Designing a Minibinder for an HNH Endonuclease Motif Protein

The target is an HNH endonuclease signature motif containing protein from Eubacteriales, or possibly one domain of it.

Target sequence: MNGREKIHKYLQNFSYDTLQYIMKNPVQNQSLEYNDNRISLYVGQRGRCFITGEKLKISDMEVHHKTMRSEGGTDAYKNLVFVTGAVHKLIHAKEAEIIEKYLELLKQKSIDFVKLNNLRRLVGNCEISENK

Starting binder, 74 residues: SKRYRLHAAAAEIISTLDDLMEGGYEFTPEEMKVMENAVDLSEAYYKLEEVTEEQIKQMQQALKDLEKVHKAHQ

The site is mostly helical. Target residues I7, Y10, L11, F14, Y16, L19 and V43 offer a largely hydrophobic surface, alongside charged R4, K6, D36 and R46. The binder meets it with helices 1 and 2 and the loop between them.

Every structure and every gain, loss or tie below is computed rather than measured. Each candidate is built on the best design so far, called the template, and compared with it. Substitutions are always in the binder.

1. Problem: What does A11W + D18Y + M35Y do to the starting design? Solution: Computed binding goes down sharply. On helix 1, binder W11 lies against target M23 instead of L19, while binder Y18 adds hydrogen bonds to the backbone of target L11 and F14. On helix 2, binder Y35 keeps the contact with target I7. Binder H7 loses target V43 and its bond to the target S40 backbone. The added bulk may shift helix 1, but no single substitution can be blamed.

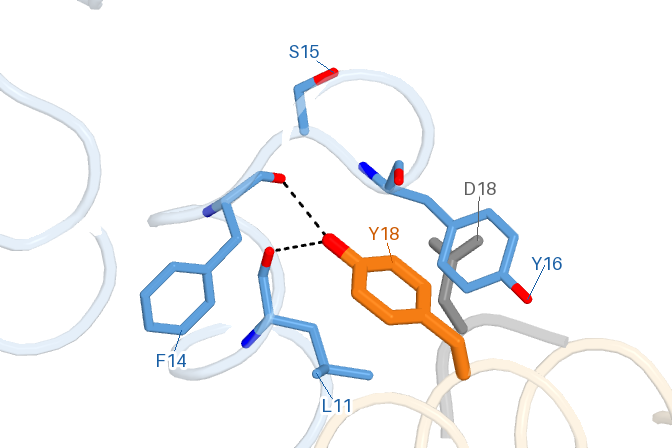
D18Y, with the old side chain in gray, the new one in orange, and target L11, F14, S15 and Y16 in blue. Dashes in these pictures mark polar contacts in a single prediction; only those that persist from model to model count as bonds in the text.

2. Problem: How does A11F fare alone? Solution: It gives a poorer predicted binder. Where alanine touches target L19, the ring also reaches Q20 and M23. However, binder I14 loses target L19, and binder S15 loses target Y16 and its hydrogen bond to Q20. A large side chain here seems to make its contacts at its neighbors' expense.

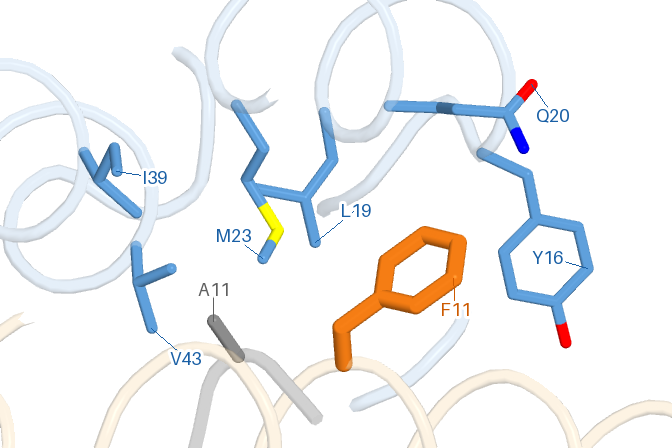
A11F beside target L19, Q20 and M23.

3. Problem: What follows from Y46R, on helix 2? Solution: Computed binding is about level, and the template stays. Like tyrosine, the arginine rests against target G44 and R46. It adds a hydrogen bond to the target G44 backbone but brings positive charge near target R46, and binder H7 loses its bond to the target S40 backbone. These effects may cancel.

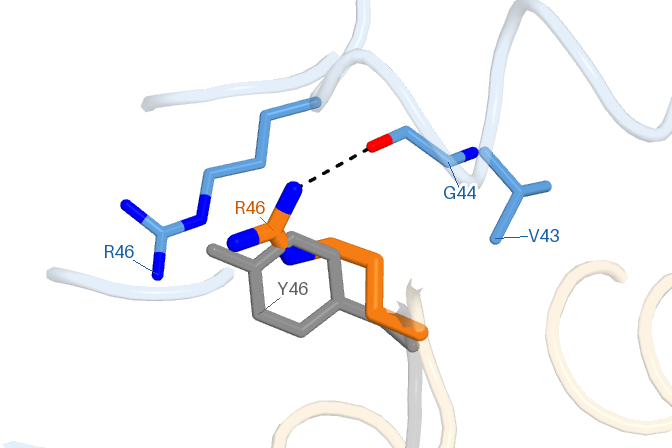
Binder Y46R with target V43, G44 and R46.

4. Problem: How does helix 1 respond to A11E + S15T + D18N? Solution: The predicted effect is strongly negative. Binder E11 only grazes target L19 and V43. Binder T15 and N18 both stay against target Y16, but the hydrogen bond from position 15 to target Q20 disappears. Placing a carboxylate beside hydrophobic residues is a plausible cost, though it is not tested separately.

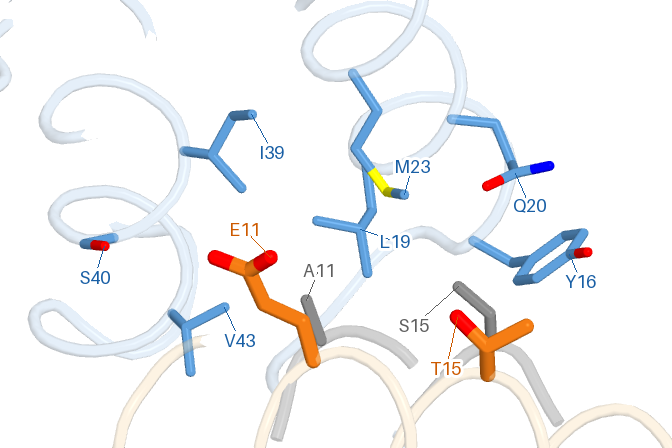
A11E + S15T near target Y16, L19, Q20 and V43.

5. Problem: What does D18Y do by itself? Solution: It gives a better predicted binder, which becomes the template. Aspartate only leans on target Y16. Tyrosine keeps that contact, reaches target L11 and hydrogen-bonds to the backbone of target L11 and F14. A ring tipped with a hydroxyl appears to suit this mix of nonpolar side chains and accessible backbone, outweighing packing lost at binder A11, S15 and M21. The drop in candidate 1 therefore probably involves its other substitutions.

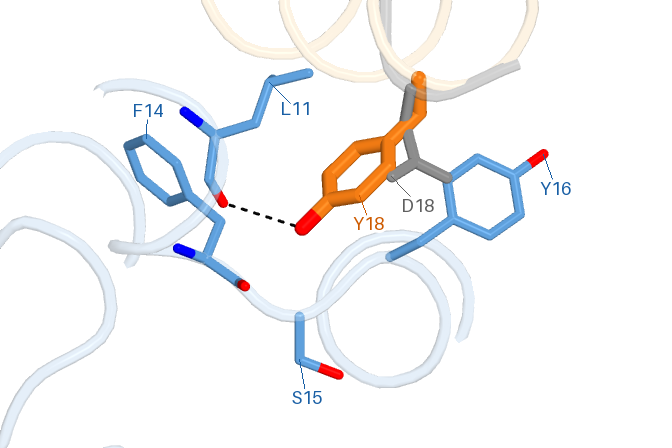
D18Y among target L11, F14, S15 and Y16.

6. Problem: Where does Y4Q + L17M + E43M leave the design? Solution: It is disfavored by the calculation. Early in helix 1, binder Q4 keeps target D36 and trades I39 for hydrogen bonds to target N37 and the E33 backbone. Binder M17 covers target I7 and L11, as leucine does. On helix 2, binder M43 retains target Y10 but cannot form the salt bridge to target R46. The new hydrogen bonds apparently do not repay the losses.

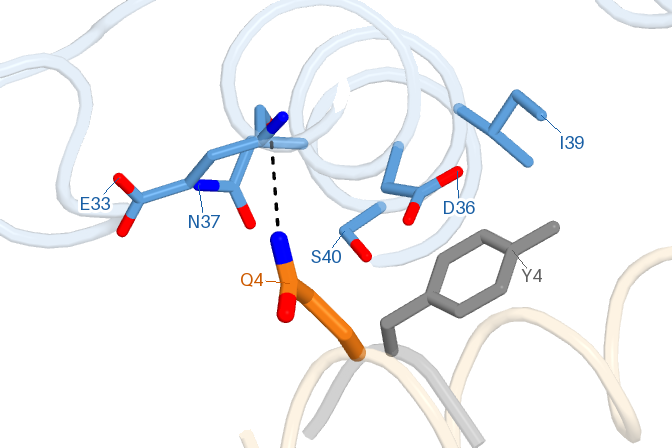
Y4Q with target E33, D36, N37 and I39.

7. Problem: What is the effect of Y18Q? Solution: Computed binding goes down. Glutamine still touches target L11 and Y16 and bonds to the F14 backbone, but the bond to the target L11 backbone is gone. Packing returns at binder A11, S15 and M21 without making up the difference, which suggests that tyrosine's reach and rigid ring matter.

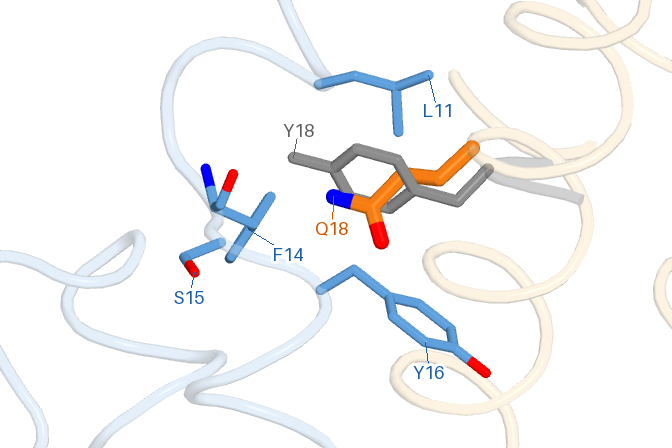
Y18Q next to target L11, F14 and Y16.

8. Problem: How does F27L + M35L + E43M compare with the template? Solution: The set is predicted to be harmless, though it brings no gain and is not kept. In the loop, binder L27 gives up most of the ring's contact with target R4. Binder L35 still meets target I7, and binder M43 again keeps target Y10 while losing the bridge to R46. Unless opposing effects cancel, neither that bridge nor the ring seems essential.

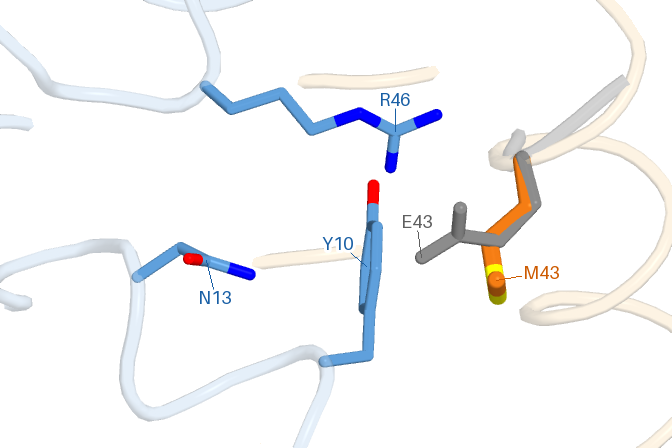
E43M with target Y10, N13 and R46.

9. Problem: What happens with Y4W + D40L + E43K? Solution: This is a much poorer predicted binder. Binder W4 hydrogen-bonds to target D36 but lets go of I39. On helix 2, binder L40 loses the salt bridge to target K6, and binder K43 the one to target R46. Removing acids and adding a lysine opposite basic residues is a likely penalty, although the tryptophan may contribute.

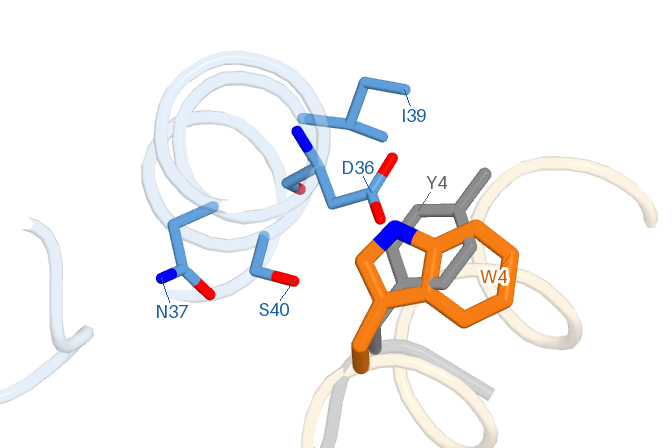
Y4W near target D36, N37, I39 and S40.

10. Problem: What does the calculation make of L17I + M21Q + M32L? Solution: It strongly disfavors them. Binder I17 keeps target L11 but loses I7, and binder Q21 leaves target R4 and I7 for L11. On helix 2, binder L32 keeps target R4 but loses G3, and binder E36 parts from target K6. The original side chains probably fit around this target helix in a way that different branching and added polarity cannot match.

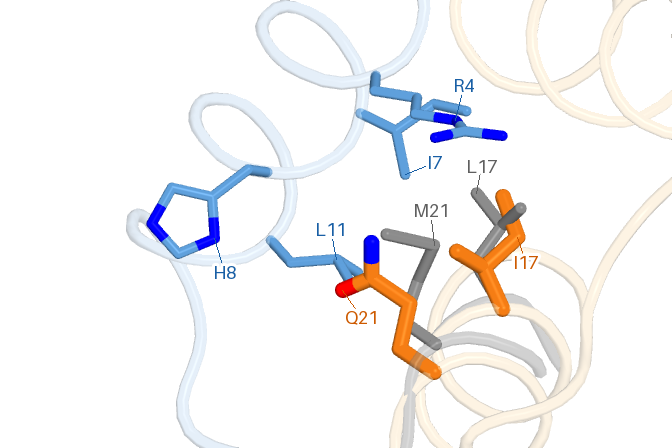
L17I + M21Q beside target R4, I7, H8 and L11.

11. Problem: How does M32R + M35F + D40E, all on helix 2, turn out? Solution: Computed binding falls steeply. Binder F35 preserves the contact with target I7, and binder E40 the salt bridge with target K6. Binder R32, however, replaces packing against target G3 and R4 with a like charge near R4, which also loses its contacts with binder M21 and the Y25 backbone. Repulsion is a reasonable suspect, but it is not isolated here.

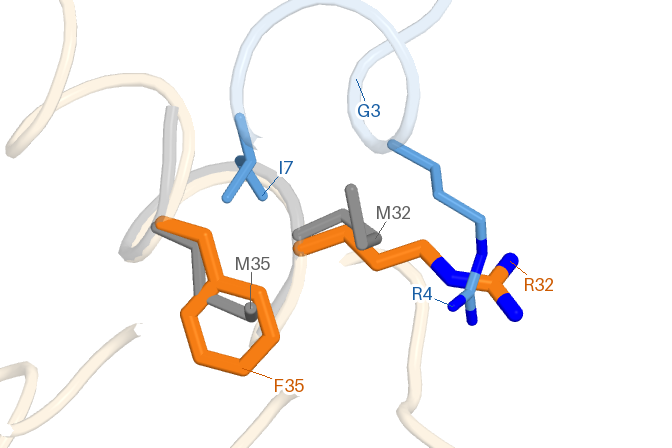
M32R + M35F with target G3, R4 and I7.

12. Problem: What results from Y4R + Y18N + M21Q? Solution: The predicted effect is negative. Binder R4 gains a salt bridge to target D36 but loses I39. Binder N18 touches only target Y16, with none of tyrosine's backbone bonds. Binder Q21 exchanges target R4 and I7 for L11 and a hydrogen bond to H8. The new polar contacts seem worth less than what they replace.

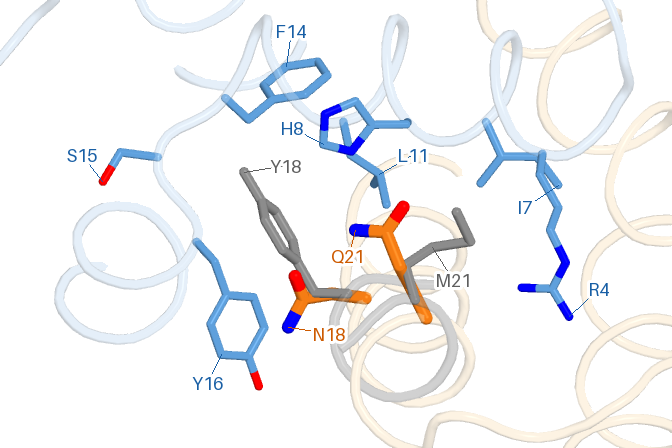
Y18N + M21Q among target R4, I7, H8, L11, F14 and Y16.

13. Problem: What does I14V, in the middle of helix 1, do? Solution: It is predicted to be harmful on this template. Valine is one carbon smaller, yet it meets the same target residues, Y10, F14 and L19. Farther off, binder H7 loses a hydrogen bond to target S40. The contacts at position 14 do not explain the result.

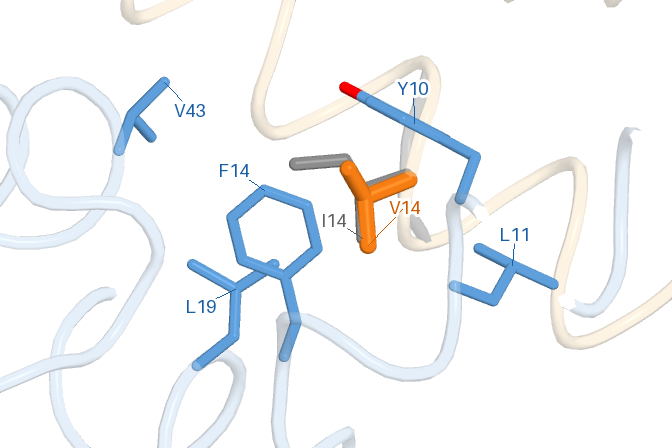
I14V facing target Y10, F14 and L19.

14. Problem: How does S1D + A8Y + T28S fare? Solution: Computed binding goes up, and all three substitutions enter the template. Binder loop positions 1 and 28 have no lasting target contact before or after. On helix 1, binder Y8 reaches target M23, where alanine has no steady partner, and binder D19 gains a hydrogen bond to target Y16. The added aromatic packing is the most visible explanation, but the credit belongs to the set.

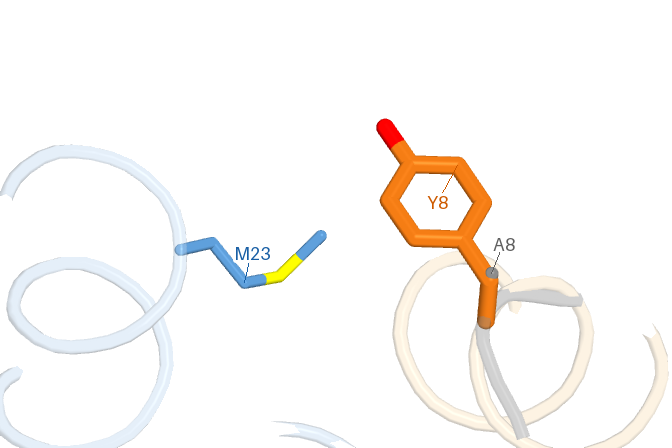
A8Y beside target M23.

15. Problem: What comes of E26D, in the connecting loop? Solution: The predicted effect is neutral, so the template is unchanged. Both acids merely brush target R4. Shortening a peripheral side chain while keeping its charge probably alters little that the target touches.

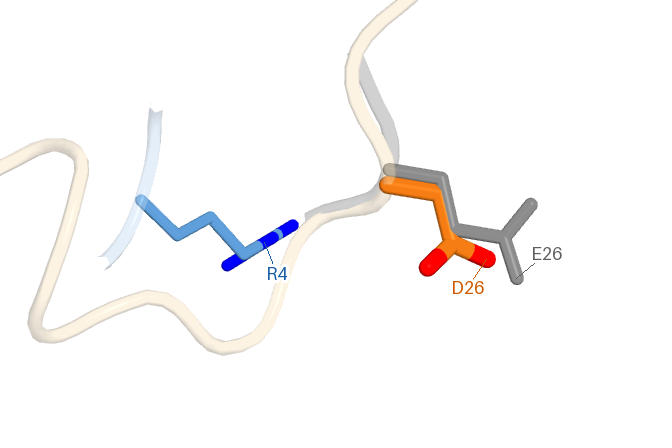
E26D near target R4.

16. Problem: What does the charge reversal R3E do at the start of helix 1? Solution: It yields a poorer predicted binder. Glutamate stays against target Y77 and adds a salt bridge to K78, but contacts along the helix rearrange. Despite some gains, binder Y4 loses target I39, binder H7 its hydrogen bond to target S40, and binder A11 its contact with target M23. These mixed changes give no clear cause.

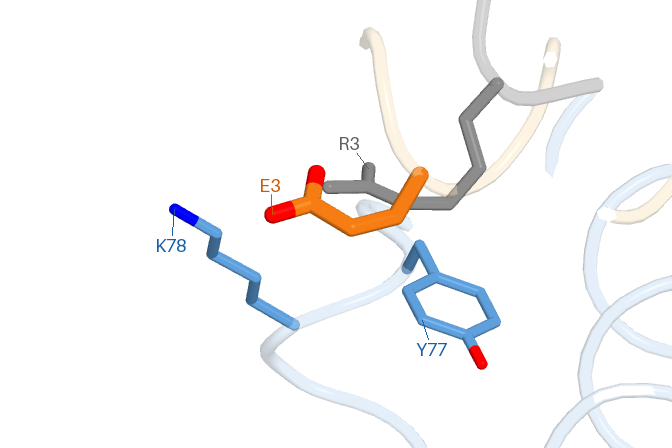
R3E with target Y77 and K78.

17. Problem: What is the outcome of H7N + I14V + Y46Q? Solution: The combination is predicted to be very harmful. Binder N7 hydrogen-bonds to target Y77 but lacks histidine's bond to target S40 and its packing against V43 and Y77. Binder Q46 leaves target G44 and R46 to bond with target Y10 and the V43 backbone. Binder V14 keeps isoleucine's partners. Losing the rings at positions 7 and 46 may leave this part of the site poorly covered.

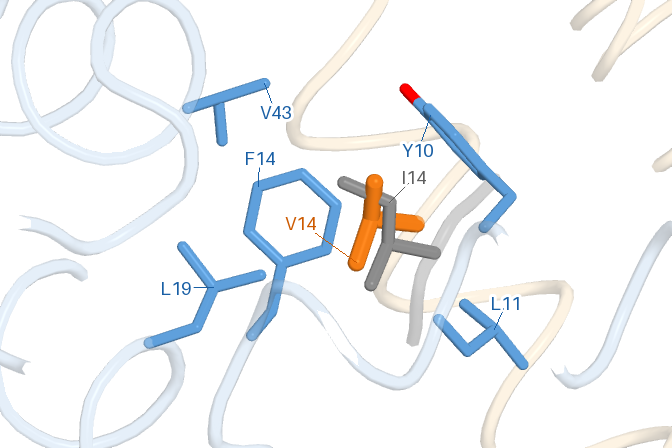
I14V among target Y10, L11, F14, L19 and V43.

18. Problem: What does I14V alone do on the present template? Solution: It is favored by the calculation and is kept. Valine again meets target Y10, F14 and L19. Binder Y4 moves from target D36 and I39 to Y77, and its backbone bonds to target S40. Binder H7 gains target G44 and loses its own S40 bond. This template differs from that of candidate 13 only by S1D + A8Y + T28S, so those substitutions may let helix 1 settle differently around valine. The drop in candidate 17 now points toward H7N, Y46Q or both.

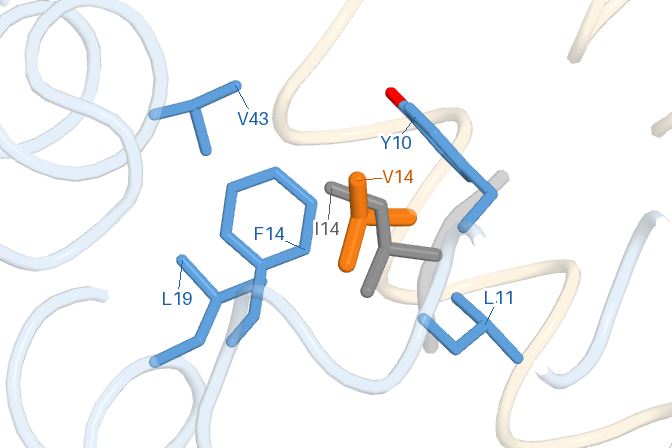
I14V with target Y10, F14, L19 and V43.

Candidate 18 is the best design overall, carrying S1D + A8Y + I14V + D18Y + T28S. It is a far better predicted binder than the starting design, and its interface is modelled with confidence.

Final sequence: DKRYRLHYAAAEIVSTLYDLMEGGYEFSPEEMKVMENAVDLSEAYYKLEEVTEEQIKQMQQALKDLEKVHKAHQ

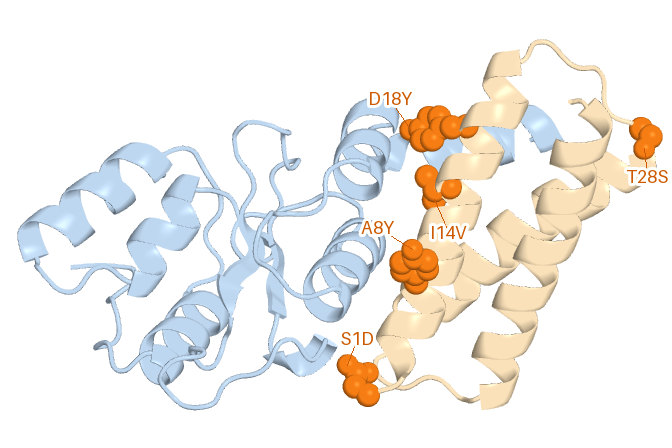
The final complex, with the target in pale blue, the binder in pale orange and side chains that differ from the start as orange spheres.

Against this target, the predictions favor a hydrophobic center with aromatic and polar residues around it. The clearest preference is for tyrosine at binder position 18, which lies against target L11 and Y16 and hydrogen-bonds to the nearby backbone. Position 11 does best as alanine among the residues tried. Position 14 puts a branched aliphatic side chain against target Y10, F14 and L19, with valine preferred only in the design that carries Y8, D1 and S28. In the final model, binder Y8 rests on target D36 and I39.

Evidence from grouped substitutions is less direct. It favors keeping binder L17, M21 and M32 around target G3, R4, I7 and L11, binder H7 against target S40 and Y77, and binder acids E36 and D40 opposite target K6. Position 46 accepts tyrosine or arginine, and positions 26, 27, 35 and 43 show some latitude. The predictions disfavor bulk at position 11, as well as combinations that put charge there, bring positive charge near target R4, strip the acids from positions 40 and 43 together, or trade central hydrophobic packing for polar contacts.